Target, a phage gp6-like head-tail connector protein from Bacillota (possibly one domain of it): MDQELVSRIAATAKSDLQLPDEQLPTIERYVKRAISRILVFCGREDFPPPLEDVAAQIVEDMLRADQVAPSENDVASVTRGDTSISYRDKANSLKETVAFVKNYESQLIPFKRMKLPKDCPP
Binder, the starting nanobody: QVQLQESGGGLVQPGGSLRLSCAASGSTSSILLVGWYRQVPGKERELVATISRSGSTYFADSARGRFTISRGNAKNTVYLQMNNLKPEDTAVYYCWSTNRYRPPEETWGQGTQVTVSS

Predicted complex (target, then binder):
């Protein structure tokens, strides 16, 4: 995993959400998951540069859903009556990553690779 | 809502250059990607180039090395500079954008004709 890529996307998400530096390790874990799922969706090993901003948006959505960052409307926190993230199931976080990436399908499809080179063995 | 207006198309000789413009209006702060597609009659639209909110660019193989994409300073305008044009570049060029909404929304311009002919 390209650490410079991870750091750039994490910095964008941190800045957009106005999160403190102490959250960078957490944000980077979300970024790595998002990058991996985007590459799988696109059938690529190389990450297209414009998708850095798409990945940041996906990470921001995941961070809001997991209550690492405030919601725009703050409705989820009121509904639950408890702001702790200890209720979160890690298995559900993985399933949520897949779902969040799929929501951005229209932005990813232009970068999807449809065939492999003939002379490139597995 | 975002609206896109293309301009700058026209007739040019092989080897010539054109600069297409895509002016965005409306809820432009929500825009995440802007790009150009082109369509030859009877074929599907194909991606030519994209530029992200942060300025990162991507080019299809057919455009790489001949085309550049950039954004105006204070304007919500994206430019496609097309150099060394060939007859196979003849197409209707569409501006396209996508945004930060949930779910993301796409917007298309009405298209501008580019014709490369002697």

Connector proteins of this kind help join a phage's head to its tail. The nanobody sits on a patch built mostly from helices. Part of it is greasy: the target's Pro48, Pro49, Pro50, Val54, Pro110 and Phe111. Part is acidic: the target's Asp16, Asp53, Glu60 and Asp61. Between and beside them lie polar groups, among them the target's Gln57, Asn103, Tyr104, Ser106 and Gln107. In the starting model, binder Leu32, Leu33, Leu47 and Tyr58 cover greasy ground, while binder Arg53, Arg100 and Arg102 pair with acids.

Every structure and every ranking here comes from a computer model, and no experiment has tested any of them. Each mutant below is compared with the baseline, meaning the best-ranked design so far.

Binder Ser54, in CDR2, hydrogen-bonds to the target's Asp53 through both its backbone and its side chain. What happens with Ser54→Leu, which gives up the side-chain bond? Computed binding goes up by a large margin, and the mutant becomes the baseline. Leu54 keeps the backbone bond and lies against Asp53. Nearby, binder Arg53 adds a salt bridge to Asp53, binder Leu33 reaches the target's Phe111, and binder Arg100 hydrogen-bonds to Gln57. The larger, greasier side chain may help, but the gains around it may matter as much.

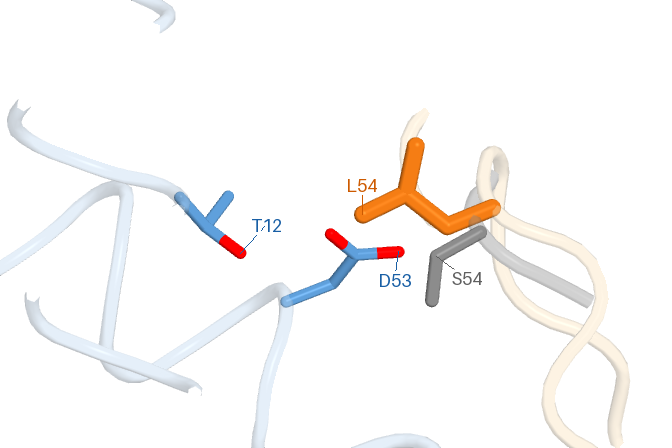
Ser54→Leu in close-up, with the old side chain in gray, the new one in orange and the target's Thr12 and Asp53 in blue. Only one of the repeated predictions is pictured each time, with dashes for its possible hydrogen bonds; the text follows the consensus of the predictions, so the two can differ.

Two positions earlier, binder Ser52 rests against the target's Pro50 and Asp53. Does Ser52→Val, a greasier side chain, suit this spot? The mutant ranks far lower, so Leu54 with Ser52 remains the baseline. Val52 still touches Pro50 but trades Asp53 for Val54, and binder Leu32 drifts off Asp53 and Val54 towards Gln107. A likely reason is size: valine is bulkier than serine, and the neighbors seem to shift around it.

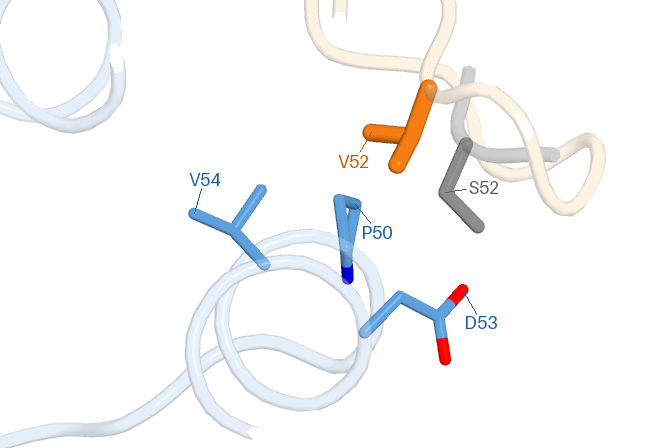
Ser52→Val in close-up, with the target's Pro50, Asp53 and Val54.

How does the baseline respond to Ser52→Phe + Leu54→Ser? The first edit puts a large aromatic ring where Ser52 meets Pro50 and Asp53; the second removes the Leu54 that lies on Asp53. Computed binding goes down sharply, and the baseline stands. The model no longer places either residue with confidence, so there are no new contacts to read. Returning residue 54 to serine is already known to be costly in this background, so the share due to Phe52 can't be separated.

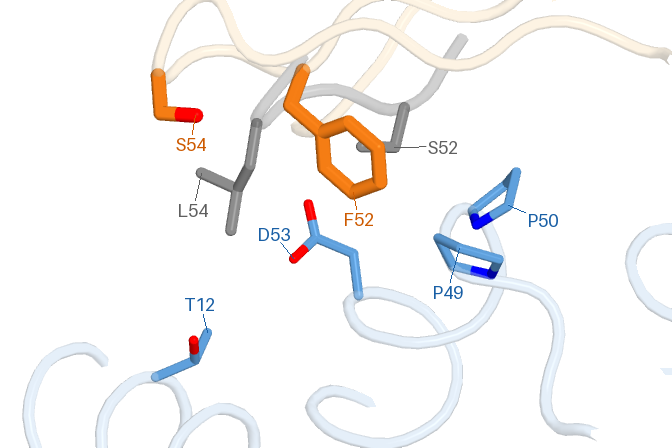
Ser52→Phe + Leu54→Ser in close-up, with the target's Thr12, Pro49, Pro50 and Asp53.

Can a residue that never meets the target matter? Binder Val34, in CDR1, has no lasting contact with it, and the edit is Val34→Met. The mutant ranks lower, a plain drop, and is not carried forward. Met34 makes no lasting contact either, while its neighbor Leu33 gains one with the target's Pro50. The contacts don't explain the loss; perhaps the longer side chain disturbs the residues around it.

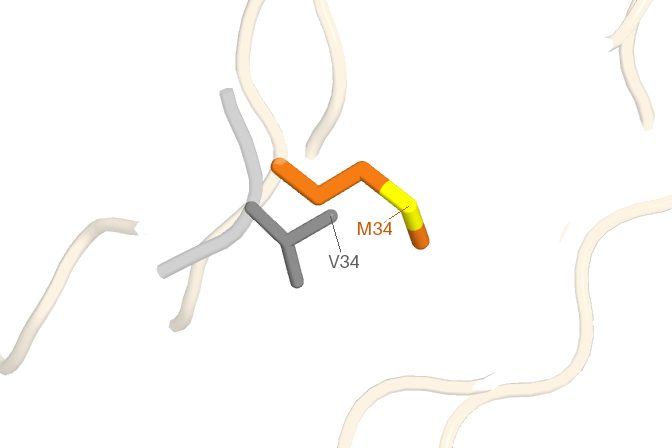
Val34→Met in close-up, where no target residue is close enough to be drawn.

Binder Leu33 itself lies against the target's Val54 and Phe111. Is the shorter, equally greasy side chain of Leu33→Val enough there? It is not, by this model: the mutant falls far below the baseline, which is unchanged. Position 33 loses its confident placement on the target. Both residues are apolar, so the likelier problem is size, with valine too small to fill the space leucine occupies.

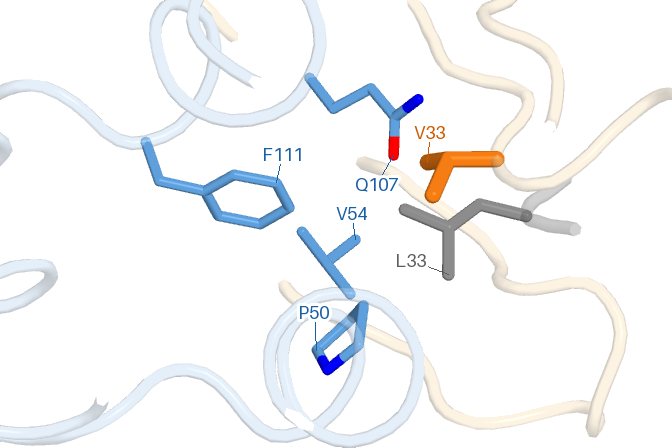
Leu33→Val in close-up, with the target's Pro50, Val54, Gln107 and Phe111.

Consider Leu54→Arg + Tyr58→Ile. Leu54 covers Asp53, and binder Tyr58 packs against the target's Pro48, Pro50 and Phe111 while hydrogen-bonding to its Arg44. Does a new positive charge make up for a lost hydroxyl? Computed binding drops a long way, and the baseline holds. Arg54 does form a salt bridge with the target's Asp16, but binder Arg53 loses its own bridge to that same acid. Ile58 keeps the greasy contacts without the bond to Arg44. One charge pair seems to have replaced another, though the two edits can't be judged apart.

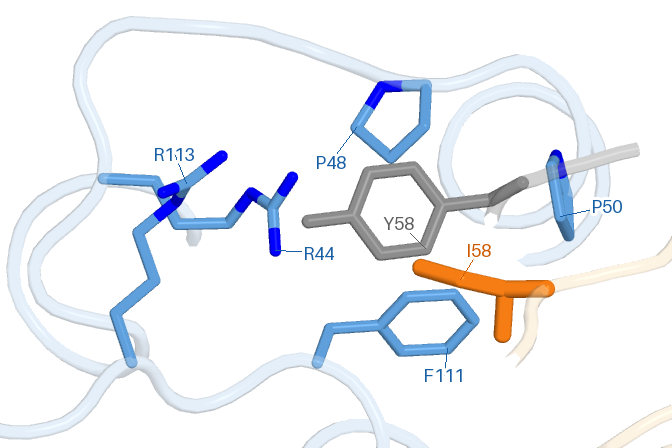
Tyr58→Ile in close-up, with the target's Arg44, Pro48, Pro50, Phe111 and Arg113.

What about Leu54→Pro + Thr57→Ile? Leu54 contributes a backbone hydrogen bond as well as its packing on Asp53, and binder Thr57 only grazes the target's Pro49 and Pro50. This mutant also ranks far lower and is set aside. Pro54 still touches Asp53 but the backbone bond is gone, and binder Arg53 loses its salt bridges to both Asp16 and Asp53. Ile57 grazes the same prolines as before. Proline's stiffness may upset this loop, but the pair leaves that unproven.

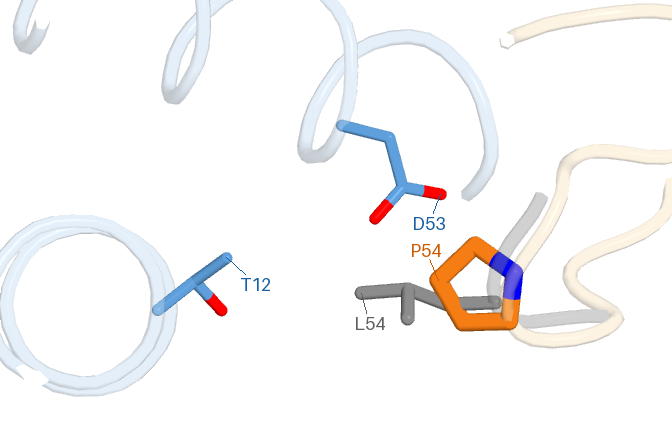
Leu54→Pro in close-up, with the target's Thr12 and Asp53.

Would a polar replacement fare differently at position 52? The edits are Ser52→Asn + Thr57→Ile, at the residue on Pro50 and Asp53 and at the one that skims Pro49 and Pro50. The result is another large fall, and the baseline stays put. Neither new side chain is placed with confidence. Asparagine is polar like serine but larger, which fits the idea that room is short at 52, although Ile57 could share the blame.

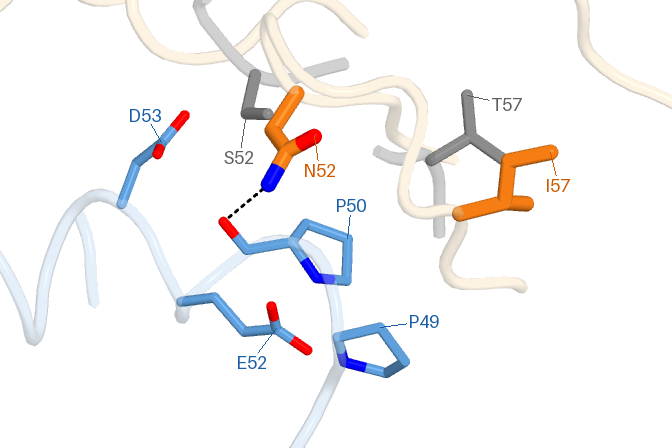
Ser52→Asn + Thr57→Ile in close-up, with the target's Pro49, Pro50, Glu52 and Asp53.

In CDR3, binder Arg102 forms a salt bridge with the target's Asp61 and packs on its Tyr104. If the edit is Arg102→Thr, can a small polar group stand in? The mutant ranks far below the baseline and is dropped. Thr102 hydrogen-bonds to Asp61, but being neutral it can't restore the salt bridge. Farther off, binder Arg53 loses its bridge to Asp53 and binder Leu32 leaves Gln57. The contacts don't say which of these losses weighs most.

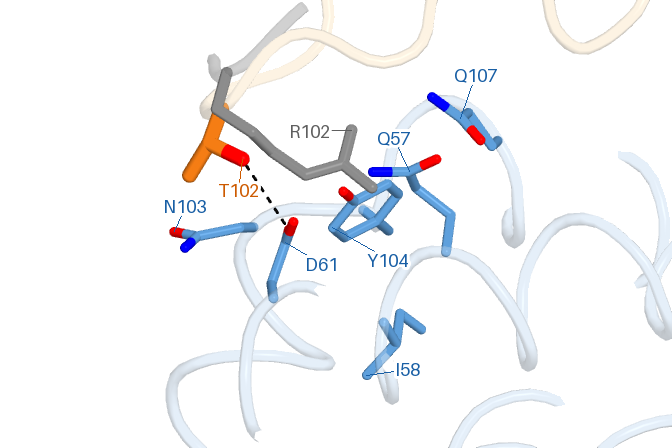
Arg102→Thr in close-up, with the target's Gln57, Ile58, Asp61, Asn103, Tyr104 and Gln107.

Now take Ser56→Tyr + Arg102→Asp. Binder Ser56 sits on the target's Pro49 and Pro50, and Arg102 is still paired with Asp61. Does a bigger surface at 56 offset a reversed charge at 102? Computed binding goes down, plainly though not drastically, and the baseline remains. Tyr56 keeps both prolines and adds packing and a hydrogen bond to the target's Glu52. Asp102, however, now faces Asp61 with the same negative charge, a likely penalty that the new tyrosine contacts don't visibly repay.

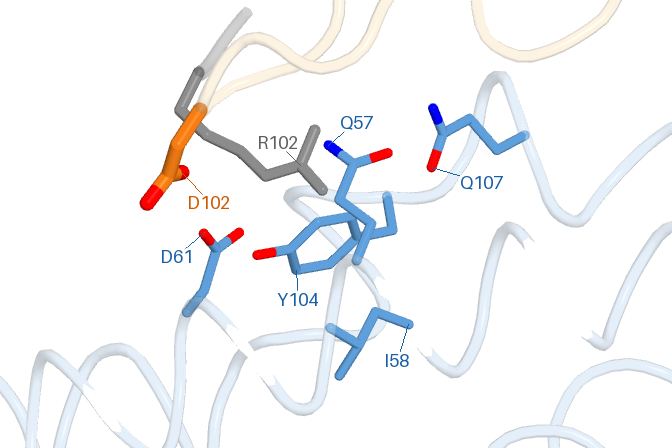
Arg102→Asp in close-up, with the target's Gln57, Ile58, Asp61, Tyr104 and Gln107.

Ser52→Thr is the gentlest change yet at that position: the hydroxyl stays and the side chain grows only a little. Is that tolerated where Ser52 meets Pro50 and Asp53? The mutant still ranks far lower, and Ser52 stays in the baseline. Thr52 keeps both contacts and even gains a hydrogen bond to Asp53. Yet binder Arg53 loses its salt bridge to Asp53, and binder Thr98 its hydrogen bond to Gln107. Even slight extra bulk may be enough to unsettle the surroundings.

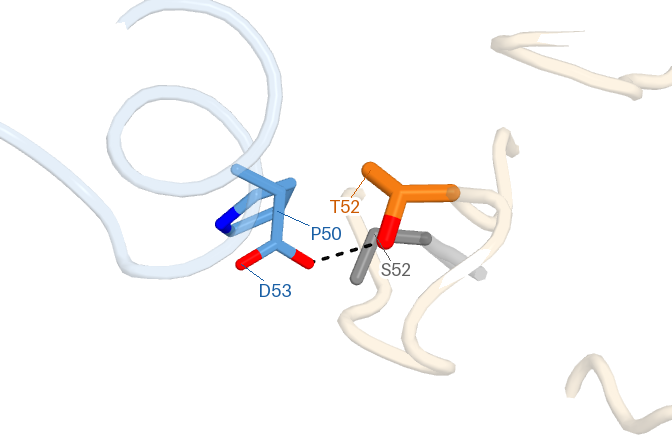
Ser52→Thr in close-up, with the target's Pro50 and Asp53.

How much depends on binder Arg100, which packs on and hydrogen-bonds to the target's Gln57? The mutant is Ser56→Gln + Arg100→Trp, so the serine on Pro49 and Pro50 changes too. It lands far below the baseline, which is kept. Neither new side chain has a confident position. Tryptophan is large but carries no positive charge, a plausible handicap beside so many acids; the glutamine may contribute as well.

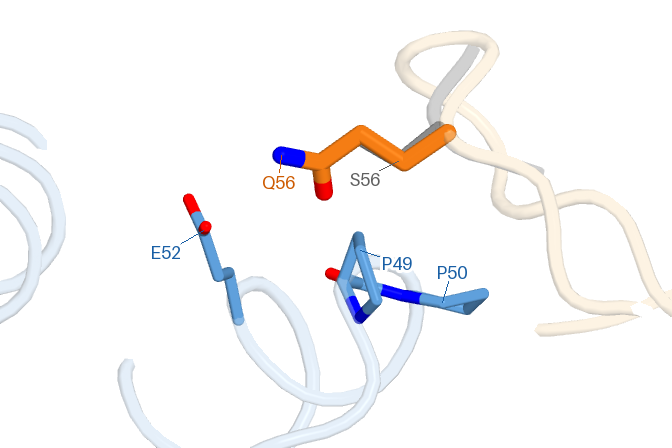
Ser56→Gln in close-up, with the target's Pro49, Pro50 and Glu52.

What does Arg102→Asp do alone, with Ser56 left in place? Arg102 again starts from its salt bridge with Asp61 and its packing on Tyr104. The mutant ranks lower, once more a plain drop, and isn't adopted. Asp102 only skims the target's Phe100, and binder Arg53 loses its bridge to Asp53. Losing the attraction to Asp61 probably hurts, but charge isn't the whole story, since neutral Thr102 fares worse than negative Asp102.

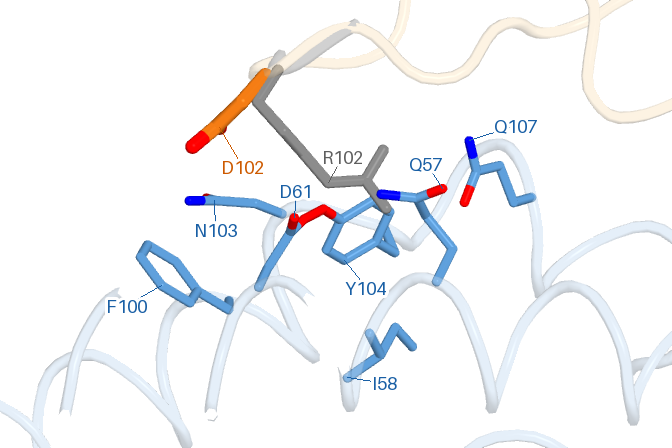
Arg102→Asp, made alone, in close-up, with the target's Gln57, Ile58, Asp61, Phe100, Asn103, Tyr104 and Gln107.

Next comes Arg102→Ser + Pro104→Thr. This gives up the same salt bridge and also alters binder Pro104, which packs on the target's Asn103 and Gln107. Do two small polar residues work here? Computed binding goes up, and this mutant becomes the new baseline. Ser102 has no lasting contact and Thr104 only brushes Asn103 and Ser106, while binder Pro103 now packs on Asn103 and Tyr104, and binder Leu33 on Gln107. The gain may come from this resettled loop. Neither edit has been tried alone, so neither can claim it.

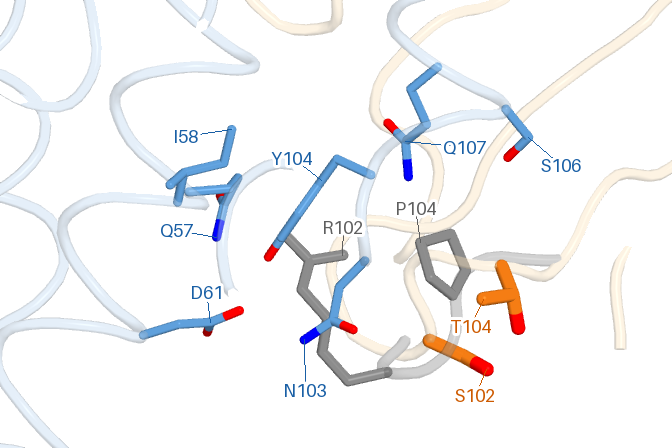
Arg102→Ser + Pro104→Thr in close-up, with the target's Gln57, Ile58, Asp61, Asn103, Tyr104, Ser106 and Gln107.

In this new baseline, binder Arg100 forms a salt bridge with the target's Asp16 and both packs on and hydrogen-bonds to Gln57. If Arg102 can go, can Arg100, through Arg100→Ser? The mutant ranks far lower, and Arg100 stays. The model finds no confident place for Ser100. Serine is short and uncharged, so it can't form the salt bridge, which is the likely reason for the fall.

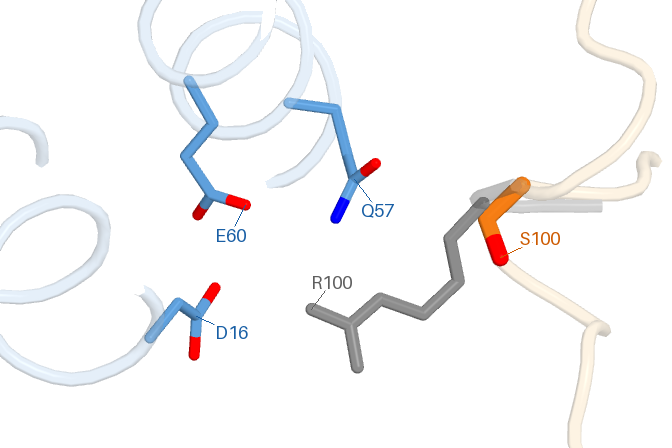
Arg100→Ser in close-up, with the target's Asp16, Gln57 and Glu60.

Binder Ser56 lies on two prolines, Pro49 and Pro50 of the target. Does the greasier Ser56→Ile improve the match? Computed binding falls steeply instead, and the baseline is untouched. Ile56 isn't confidently placed, so the contacts can't explain the result. Its bulk is one possible cause; greasiness alone is clearly not enough.

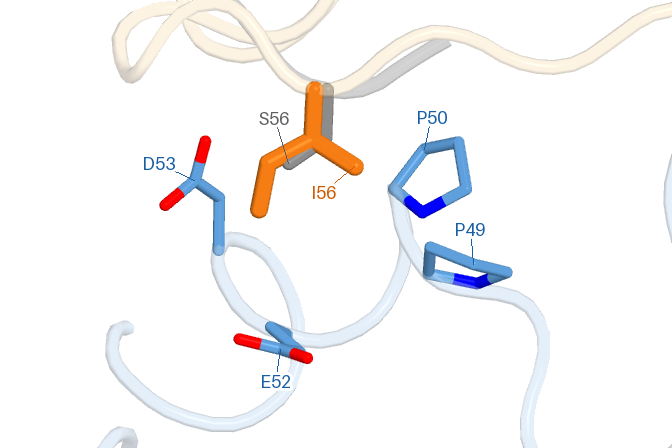
Ser56→Ile in close-up, with the target's Pro49, Pro50, Glu52 and Asp53.

What if the charge at position 100 is reversed while 56 becomes rigid, in Ser56→Pro + Arg100→Glu? The old residues cover Pro49 and Pro50 and reach Asp16 and Gln57, respectively. The mutant drops far below the baseline and is discarded. Neither replacement is placed with confidence. Glutamate has the same charge as Asp16, so repulsion probably contributes, and removing Arg100 is already costly by itself. The effect of Pro56 remains unknown.

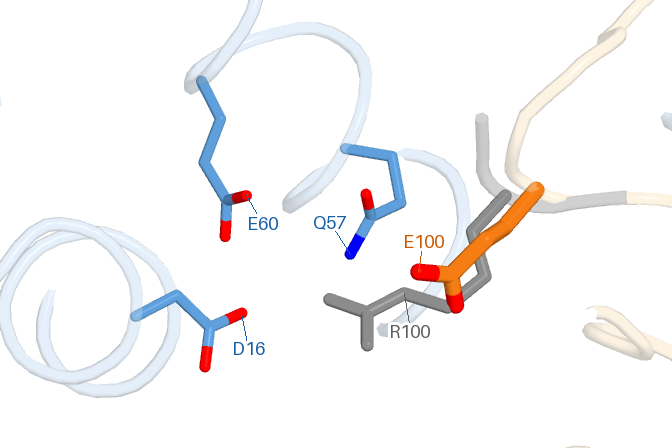
Arg100→Glu in close-up, with the target's Asp16, Gln57 and Glu60.

Binder Thr50 touches the target's Phe111, while binder Pro103 packs on Asn103 and Tyr104 and makes a backbone hydrogen bond to Gln107. Do larger, flexible or greasy side chains serve better, as in Thr50→Ile + Pro103→Met? The mutant ranks higher and becomes the baseline. Ile50 covers Pro110 as well as Phe111. Met103 keeps the backbone bond and spreads over the target's Gln57, Ile58, Tyr104 and Gln107. Added apolar surface is the likely reason, though the two edits share the credit.

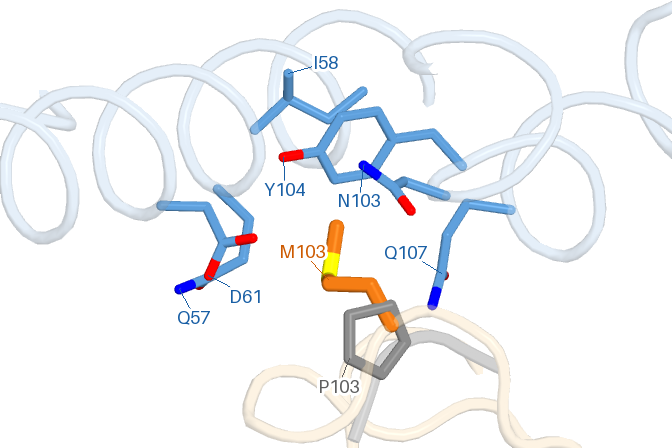
Pro103→Met in close-up, with the target's Gln57, Ile58, Asp61, Asn103, Tyr104 and Gln107.

With the rest of the interface now changed, is Leu54 still needed on Asp53? Leu54→Gly removes its side chain altogether. The ranking hardly moves, so the baseline is retained. Gly54 makes a backbone hydrogen bond to Asp53 in place of the packing, while binder Asn99 loses its backbone bond to Gln107. That bond to Asp53 may offset the lost leucine, and the value of Leu54 appears to depend on its surroundings.

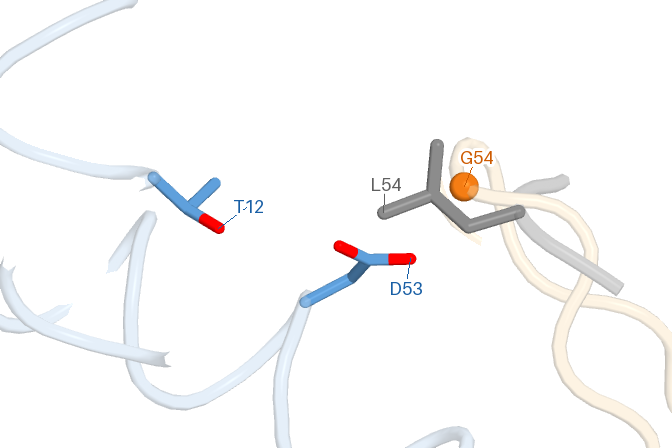
Leu54→Gly in close-up, with the target's Thr12 and Asp53.

The best-ranked design is therefore the mutant that brought in Ile50 and Met103, which also carries Leu54, Ser102 and Thr104. It ranks far above the starting nanobody, and its interface is modelled with confidence.

Final nanobody: QVQLQESGGGLVQPGGSLRLSCAASGSTSSILLVGWYRQVPGKERELVAIISRLGSTYFADSARGRFTISRGNAKNTVYLQMNNLKPEDTAVYYCWSTNRYSMTEETWGQGTQVTVSS

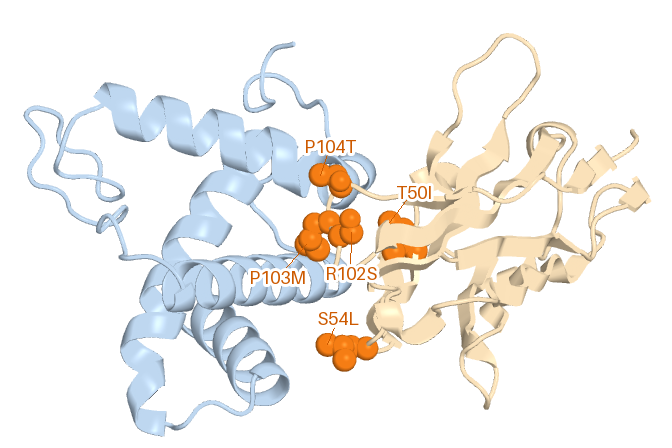
The whole final complex, with the target in pale blue, the binder in pale orange and the side chains that differ from the start as orange spheres.

What does this target want from a binder? The predictions favor greasy side chains over its greasy ground. Leu33 on Val54 and Phe111 should keep its full size, since valine there is costly. Ile50 on Pro110 and Phe111, and Met103 along Gln57, Ile58, Tyr104 and Gln107, look favorable, but only as a pair. Tyr58 joins greasy packing to a hydrogen bond with Arg44; its one replacement came with another edit, so its importance is likely rather than shown.

Near the acids, the predictions favor a positive charge at position 100, where Arg100 reaches Asp16, Glu60 and Gln57. Serine alone fails badly there, and tryptophan and glutamate fail in pairs. Arg53, which bridges to Asp16, was never edited, so its role rests on contacts alone. Position 102 is less simple: threonine and aspartate both lose to arginine, yet serine is accepted alongside Thr104. A visible salt bridge is not always worth keeping.

Position 52 calls for something small. Valine and threonine each fail alone, and phenylalanine and asparagine fail in pairs, so extra bulk is best avoided whether greasy or polar. Serine also remains the safest choice at 56, where isoleucine fails alone and every other replacement sits in a losing pair. At 54, leucine is a strong gain over serine in the early design but nearly level with glycine in the late one. That is a reason to test an edit again once its neighbors have changed.